# Tuning a helical minibinder against a DUF427 domain-containing protein

The target, a DUF427 domain-containing protein: MSTSNVPNPARSVKTPGPDHPITIERNPSRVVVTVAGRIVADTRDALMLREAHYPPVFYIPRKDVDMALLERTDHSTYCPYKGDAAYFSIPSGGERAVDAIWTYESPFPAVEPIRDHLAFYADRVDSIEQHQ

The starting binder, 85 residues long: NKLKKKIIKELKKLKKQLTKINDIIFNVLNRALKALQKLAKKSKKLRKAARRMIRGIEKAMKYIQYAYDDIIDEINDMIDELEDD

Backbone model:
């Protein structure tokens, strides 16, 4: 008989709702991210993601990020609402900018719009500025 | 039937109380983040320590929110089970 009544350590998958809301809205303002005197990202196509009680986060289209300045790391995290996050460092930013960027390469359906977008920790870059 | 309704009412009350506590915790944590971000901008001496604290608070916020979500989901599952009978 089956001896596998111990579940695999399956990671929970949750859907946003009133107890954990997620909204994603287009942000038409120019968003510029700088590190060590260089523009790492410059976009007018950012998304603003608001989630539960967390501070709002800009998600910047990958096409508007200077990917040559980034270095993918082996760090990863999991969000039950968004999926697996992969990380990039910004080498020119030194130790401060280790794992400064996250992205969901296979986002769950509820947050599909953030596919191919990168998000930055504000304290790990020199600035994230919104103009106009 | 009467017992089920009583249990459902108490579960809904518990859910409301837990939500209130979670709101309070996050209000405090978000104020702390704001203060530490300001400190990191103003003080070269304390900047590195402030950034470490910011990272720790952000991590704690995720753990607290996921624990809360798990508890709320279990309460909702219990209510759904009782209402289906």
């Amino acid at each position: 008989m089956s001896t596998s009544n111990v579940p695999n350590p399956a990671r929970s998958v949750k859907t946003p709702g009133p107890d954990h809301p997620i909204t994603i809205e287009r942000n038409p303002s120019r968003v510029v991210v700088t590190v060590a005197g260089r523009i790492v990202a410059d976009t007018r196509d950012a998304l603003m993601l608001r989630e539960a009680h967390y501070p709002p986060v800009f998600y910047i289209p990958r096409k508007d990020v200077d990917m040559a300045l980034l270095e993918r790391t082996d760090h990863s995290t999991y969000c039950p609402y968004k999926g697996d996050a992969a990380y990039f460092s910004i080498p020119s930013g030194g130790e401060r900018a280790v794992d400064a960027i996250w992205t969901y390469e296979s986002p769950f359906p509820a947050v599909e719009p953030i596919r191919d977008h990168l998000a930055f920790y504000a304290d790990r870059v020199d600035s994230i500025e919104q103009h106009q | 039937n009467k017992l089920k309704k009583k249990i459902i009412k108490e579960l809904k009350k518990l859910k409301k109380q837990l939500t209130k506590i979670n709101d309070i915790i996050f209000n405090v944590l978000n104020r702390a983040l704001k203060a530490l971000q300001k400190l990191a901008k103003k003080s070269k001496k304390l900047r590195k320590a402030a950034r470490r604290m910011i990272r720790g608070i952000e991590k704690a916020m995720k753990y607290i929110q996921y624990a809360y979500d798990d508890i709320i989901d279990e309460i909702n599952d219990m209510i759904d089970e009782l209402e289906d009978d």

The site is mostly loops. Binder helix 1 meets target H53 and Y54, while helix 2 runs from target R96, D123 and R124, past Y54, P80 and Y81, to H20, D19 and K14. Every structure and binding outcome here is computed rather than measured.

Each design mutates the current lead, initially the starting binder, and is compared with it. Mutations always belong to the binder, and their contact partners to the target.

## 1. R51E/D69H

R51E/D69H is predicted to reduce binding sharply, and no reliable pose emerges. On helix 2, glutamate would relieve the like-charge pairing of R51 with target R96, but histidine replaces an aspartate that hydrogen-bonds to target H20 and Y81. Disturbing those bonds is a plausible cause.

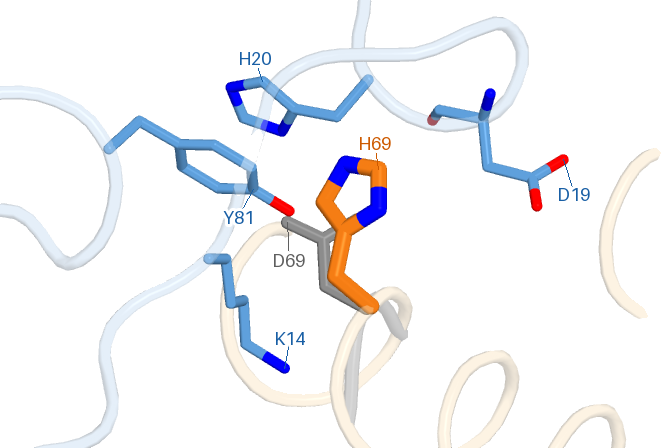
D69H laid onto the earlier pose near target K14, D19, H20 and Y81, with the old side chain gray, the new one orange and target residues blue. In every panel, a dashed line is a polar contact in that particular model; some don't hold up in repeat predictions, and the text doesn't count them.

## 2. Y68R/D70E

The short version for Y68R/D70E: worse predicted binding. On helix 2, Y68 only grazes target D19, while D70 forms a salt bridge with K14. Glutamate keeps the charge but adds length, which may misplace it; the pose is too uncertain to tell.

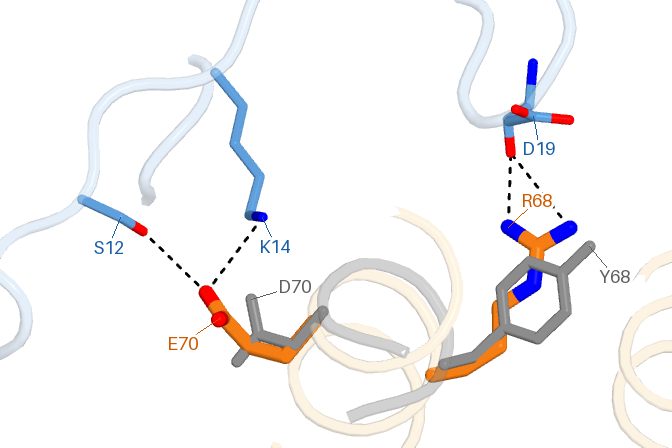
Y68R and D70E near target S12, K14 and D19.

## 3. F26Y/N30L

Following F26Y/N30L, the modelled complex shows severely impaired binding and no trustworthy arrangement. On helix 1, F26 rests against target H53 and Y54, and N30 hydrogen-bonds to the H53 backbone. Leucine cannot make that bond, and tyrosine adds a hydroxyl that needs accommodating.

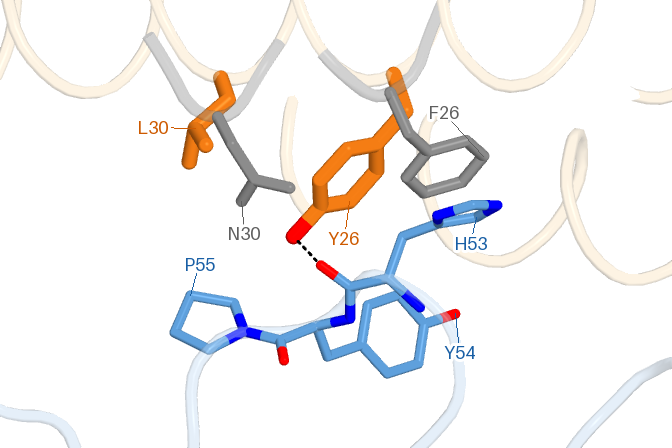
F26Y and N30L beside target H53, Y54 and P55.

## 4. N30R/Y66L

N30R/Y66L leaves the binder's predicted hold much looser, with its placement unresolved. Arginine is far longer than the asparagine that reaches the target H53 backbone. On helix 2, leucine removes the ring lying against target P80, and aromatic rings make good partners for proline.

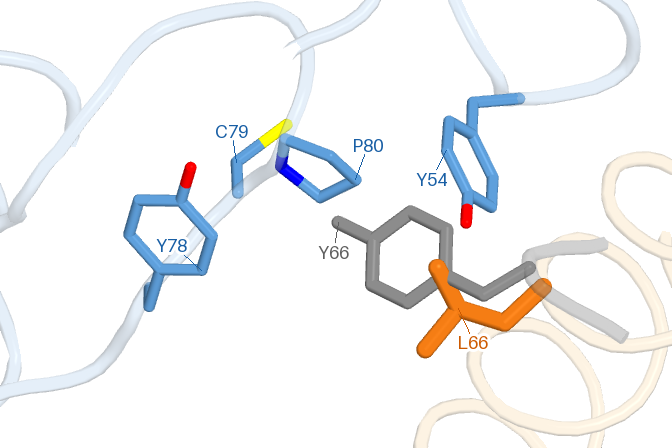
Y66L near target Y54, Y78, C79 and P80.

## 5. K59D/N76R

What K59D/N76R does to predicted binding is improve it. Both sit on helix 2, where position 59 has no lasting target contact before or after. N76 only brushes target D19, whereas the longer, positive R76 forms a salt bridge with it, the likelier source of the gain. This becomes the current lead.

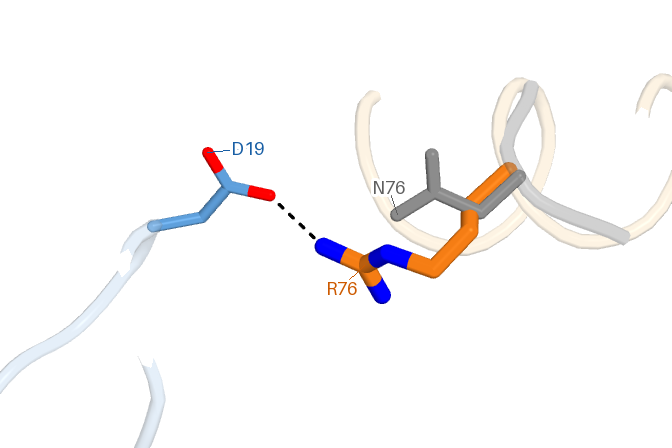
N76R beside target D19.

## 6. R55Q/M61R

In short, R55Q/M61R is predicted to bind worse. On helix 2, R55 hydrogen-bonds to the target R96 backbone and leans on R124 despite their like charges; the shorter glutamine keeps neither contact. R61 still touches target Y54, as methionine did, but binder Q65 loses its contact with that ring.

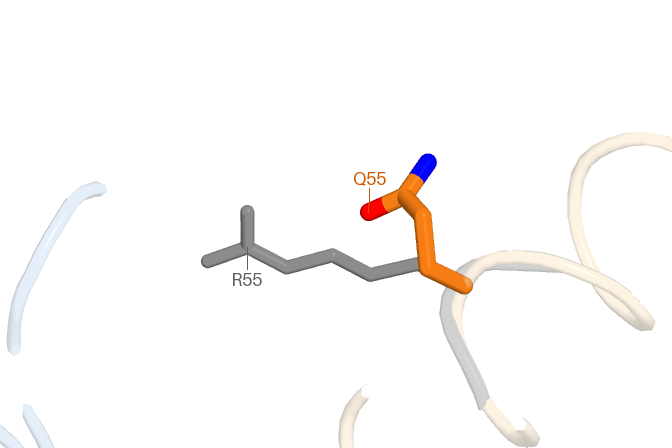
R55Q, with the old binder laid onto the new pose and no target residue close enough to draw.

## 7. Y63H/D70Y

After Y63H/D70Y, computed binding is greatly impaired and the pose is unreliable. Y63, on helix 2, has no consistent target partner in the current lead. D70 pairs with target K14, so losing its charge is the more obvious suspect.

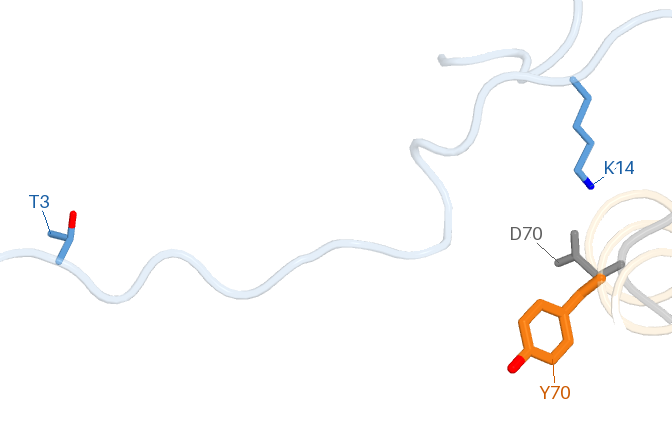
D70Y near target T3 and K14.

## 8. Y66F/D73E

Y66F/D73E greatly loosens the predicted hold. Yet both helix 2 contacts survive: F66 sits against target P80, and E73 retains the salt bridge to K14. The contacts do not explain the result, a reminder that conservative substitutions can still be costly.

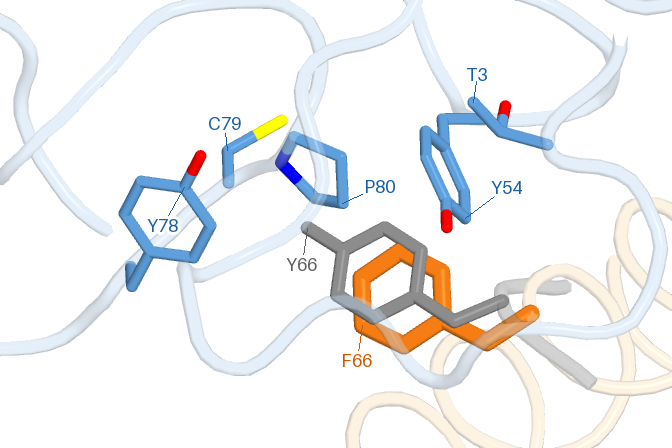
Y66F near target T3, Y54, Y78, C79 and P80.

## 9. N30T/E58D

The expected effect of N30T/E58D is to reduce binding steeply, and no dependable pose is found. Threonine may not reach the target H53 backbone as asparagine does. On helix 2, aspartate shortens E58 while keeping its negative charge, which sits near target D123.

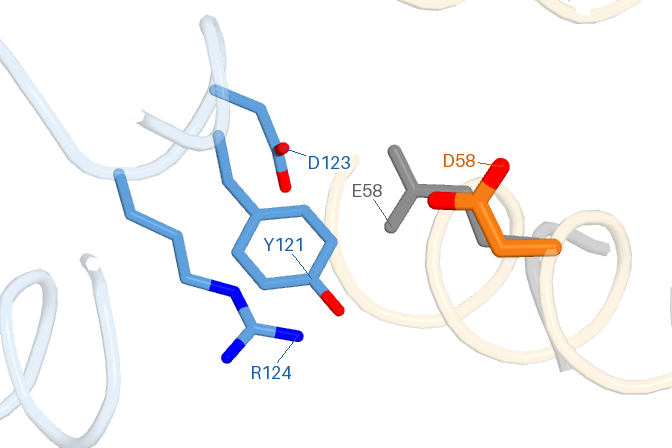
E58D near target Y121, D123 and R124.

## 10. N22L/A40K/Q65M

The short version for N22L/A40K/Q65M: weaker predicted binding. On helix 1, L22 turns a glancing touch on target H53 into packing, and K40 reaches the A122 backbone and D123, where alanine had no steady contact. On helix 2, M65 adds target H20 to glutamine's partners, A52 and Y54. These added contacts leave the decline unexplained.

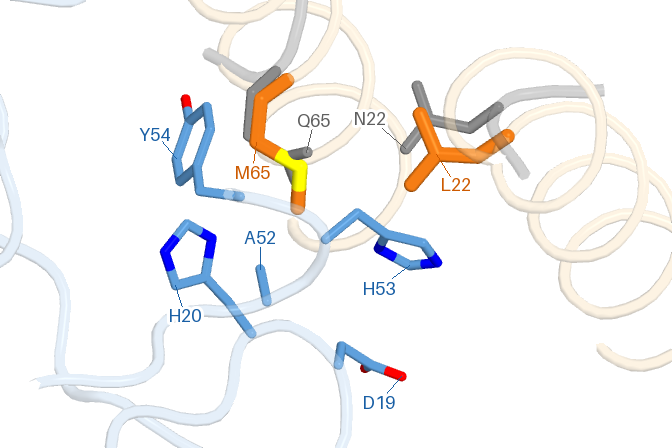
N22L and Q65M near target H20, A52, H53 and Y54.

## 11. R55M/Y66F

Following R55M/Y66F, the complex shows badly impaired predicted binding, without a credible pose. Methionine cannot reproduce the hydrogen bond from R55 to the target R96 backbone. Phenylalanine again removes the hydroxyl from the ring beside P80. Either loss could matter.

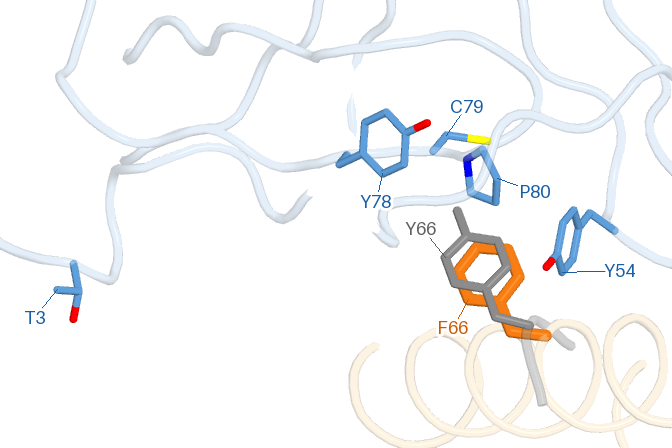
Y66F near target Y54, Y78, C79 and P80.

## 12. N30Y/I54M/Y66V

N30Y/I54M/Y66V leaves the modelled hold far looser and the binder's position uncertain. Three contacts are disturbed together: a bulky ring replaces the asparagine bonded to target H53, flexible methionine replaces the helix 2 isoleucine against D123, and small valine replaces the ring on P80.

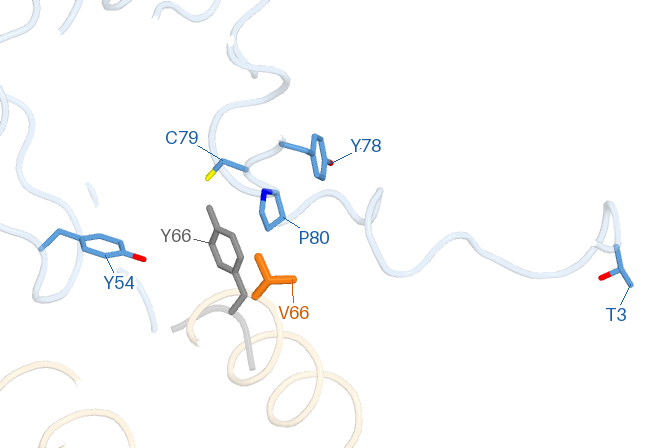
Y66V near target Y78, C79 and P80.

## 13. D23K/Y66F

What D23K/Y66F does to computed binding is cut it sharply, leaving no convincing pose. On helix 1, D23 hydrogen-bonds to target H53 and rests against it; a long, positive lysine may fit poorly there. Y66F has now appeared in three designs predicted to be much weaker, though never alone.

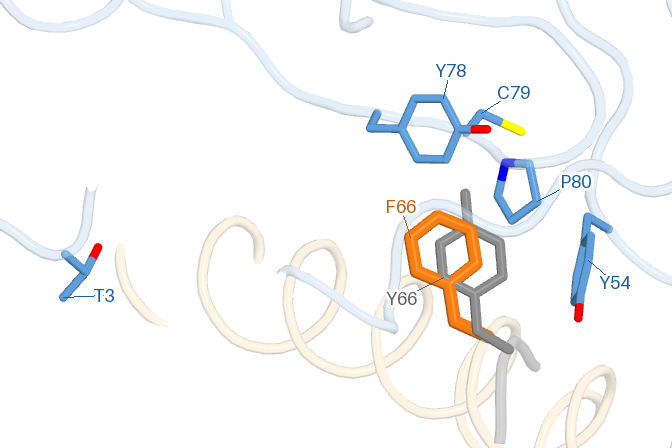
Y66F beside target P80, with Y54 and Y78 also shown.

## 14. D23T/R51Q

In brief, D23T/R51Q is predicted to bind better. T23 gives up the hydrogen bond to target H53 but still packs there. Neutral Q51 trades the like-charge contact with target R96 for a hydrogen bond to the D123 backbone. Nearby, binder K48 gains a salt bridge to E95, although binder R47 now lies against R96, so some repulsion may remain. Both mutations join the current lead.

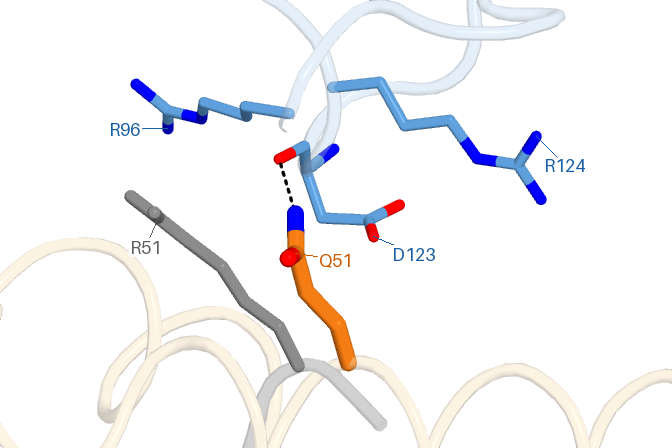
R51Q near target R96, D123 and R124.

## 15. T23K/A40K/Q65M

With T23K/A40K/Q65M, predicted binding is heavily impaired and no pose can be trusted. Lysine replaces both the threonine against target H53 and the noncontacting A40, while methionine replaces the glutamine against H20 and Y54. A second poor result with K23 suggests that H53 prefers a compact neighbor.

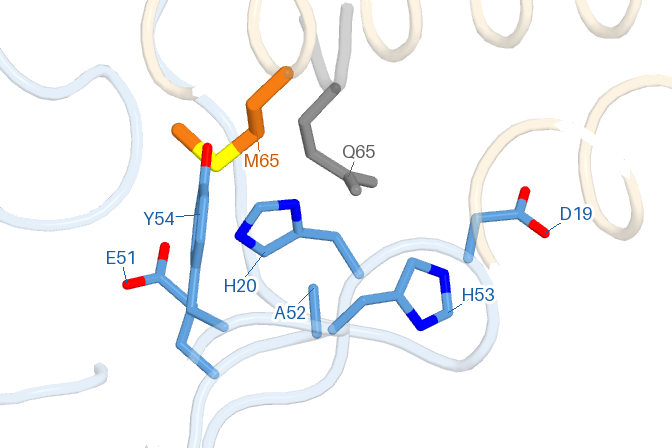
Q65M near target H20, A52, H53 and Y54.

## 16. Q51R/Q65M

Q51R/Q65M loosens the expected hold. M65 spreads beyond target H20 and Y54 to A52 and H53, but R51 abandons the D123 backbone bond and returns beside positive R96. Binder R55 gains a bond to the R96 backbone, while binder R47 leaves R96 and L33 leaves target P55. The result is consistent with glutamine suiting position 51 better.

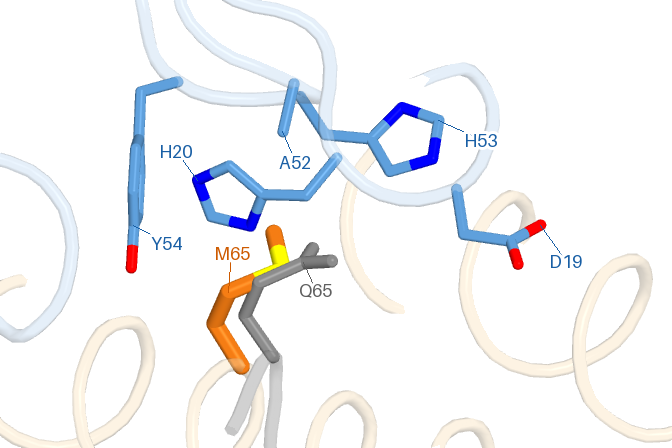
Q65M among target D19, H20, A52, H53 and Y54.

## 17. T19K/E58M

What T19K/E58M does to predicted binding is essentially nothing. On helix 1, binder K19 makes a salt bridge to target D19, where threonine had no regular partner. M58 keeps the contact with Y121 and removes a negative charge near D123. Both look helpful, but the current lead stays.

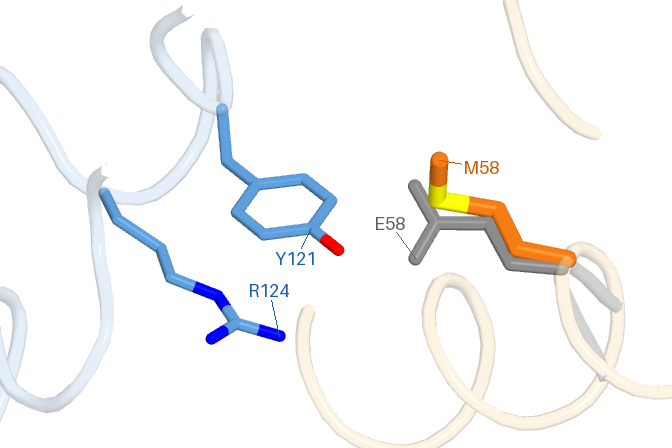
E58M near target Y121 and R124.

## 18. K62F/Y68G

The short version for K62F/Y68G: far worse predicted binding, with no well-defined pose. These helix 2 residues only skim target Y54 and D19, respectively. Phenylalanine may crowd the interface, and glycine tends to destabilize helices, so even lightly contacting positions may be constrained.

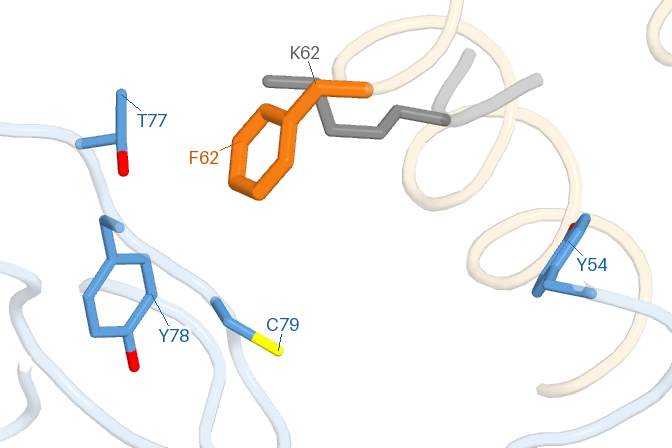
K62F near target Y54, T77, Y78 and C79.

## 19. N22L/L33Y/Q65M

Following N22L/L33Y/Q65M, the modelled complex shows improved binding. L22 settles against target H53, and M65 adds A52 to its H20 and Y54 contacts. On helix 1, Y33 replaces leucine with an aromatic ring against target P55, and binder Q37 gains a hydrogen bond to the D123 backbone. N22L/Q65M also appeared in design 10, where predicted binding fell, so Y33 or the surrounding sequence may make the difference. All three are carried forward.

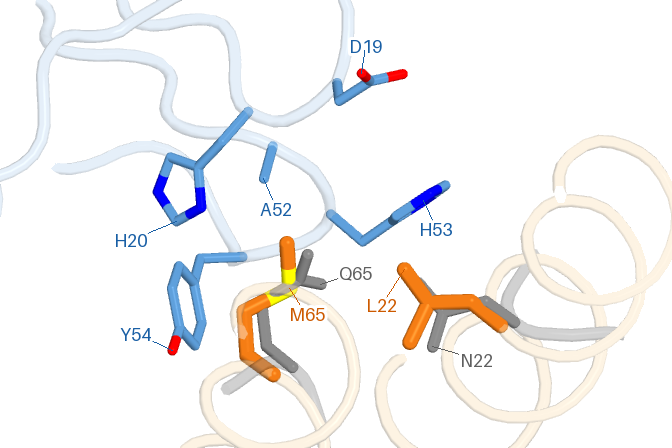
N22L and Q65M near target H20, A52, H53 and Y54.

## The final design

Design 19 is the best overall, with a confidently modelled interface and far better predicted binding than the start. It carries N22L/D23T/L33Y/R51Q/K59D/Q65M/N76R.

Its sequence: NKLKKKIIKELKKLKKQLTKILTIIFNVLNRAYKALQKLAKKSKKLRKAAQRMIRGIEDAMKYIMYAYDDIIDEIRDMIDELEDD

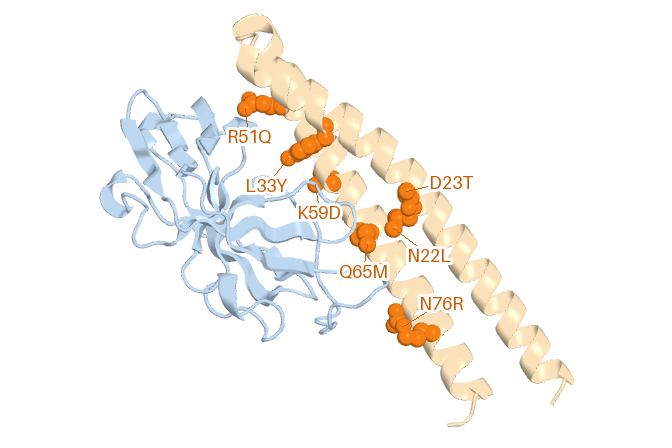
The whole final complex, with the target pale blue, the binder pale orange and side chains that differ from the start as orange spheres.

## What this target wants

The predictions favor nonpolar and aromatic packing around target H53, Y54 and P55, supplied by binder L22, F26, Y33, M61 and M65, with a compact T23 alongside. They also favor N30 for the H53 backbone and Y66 against target P80. Every design replacing either fares much worse, although mutations always come in groups, so individual roles remain inferences.

Around target K14, H20 and Y81, the predictions favor aspartates: binder D69 for hydrogen bonds, and D70 and D73 for salt bridges. Target D19 suits a long positive partner such as R76. At the other end, they favor neutral Q51 bonding to the target D123 backbone, with binder R55 retained, which finally pairs with D123.

The predictions argue against lysine at binder position 23, a charge at 51, glycine at 68 and lengthening the aspartates facing target K14. Extra contacts alone do not guarantee better predicted binding.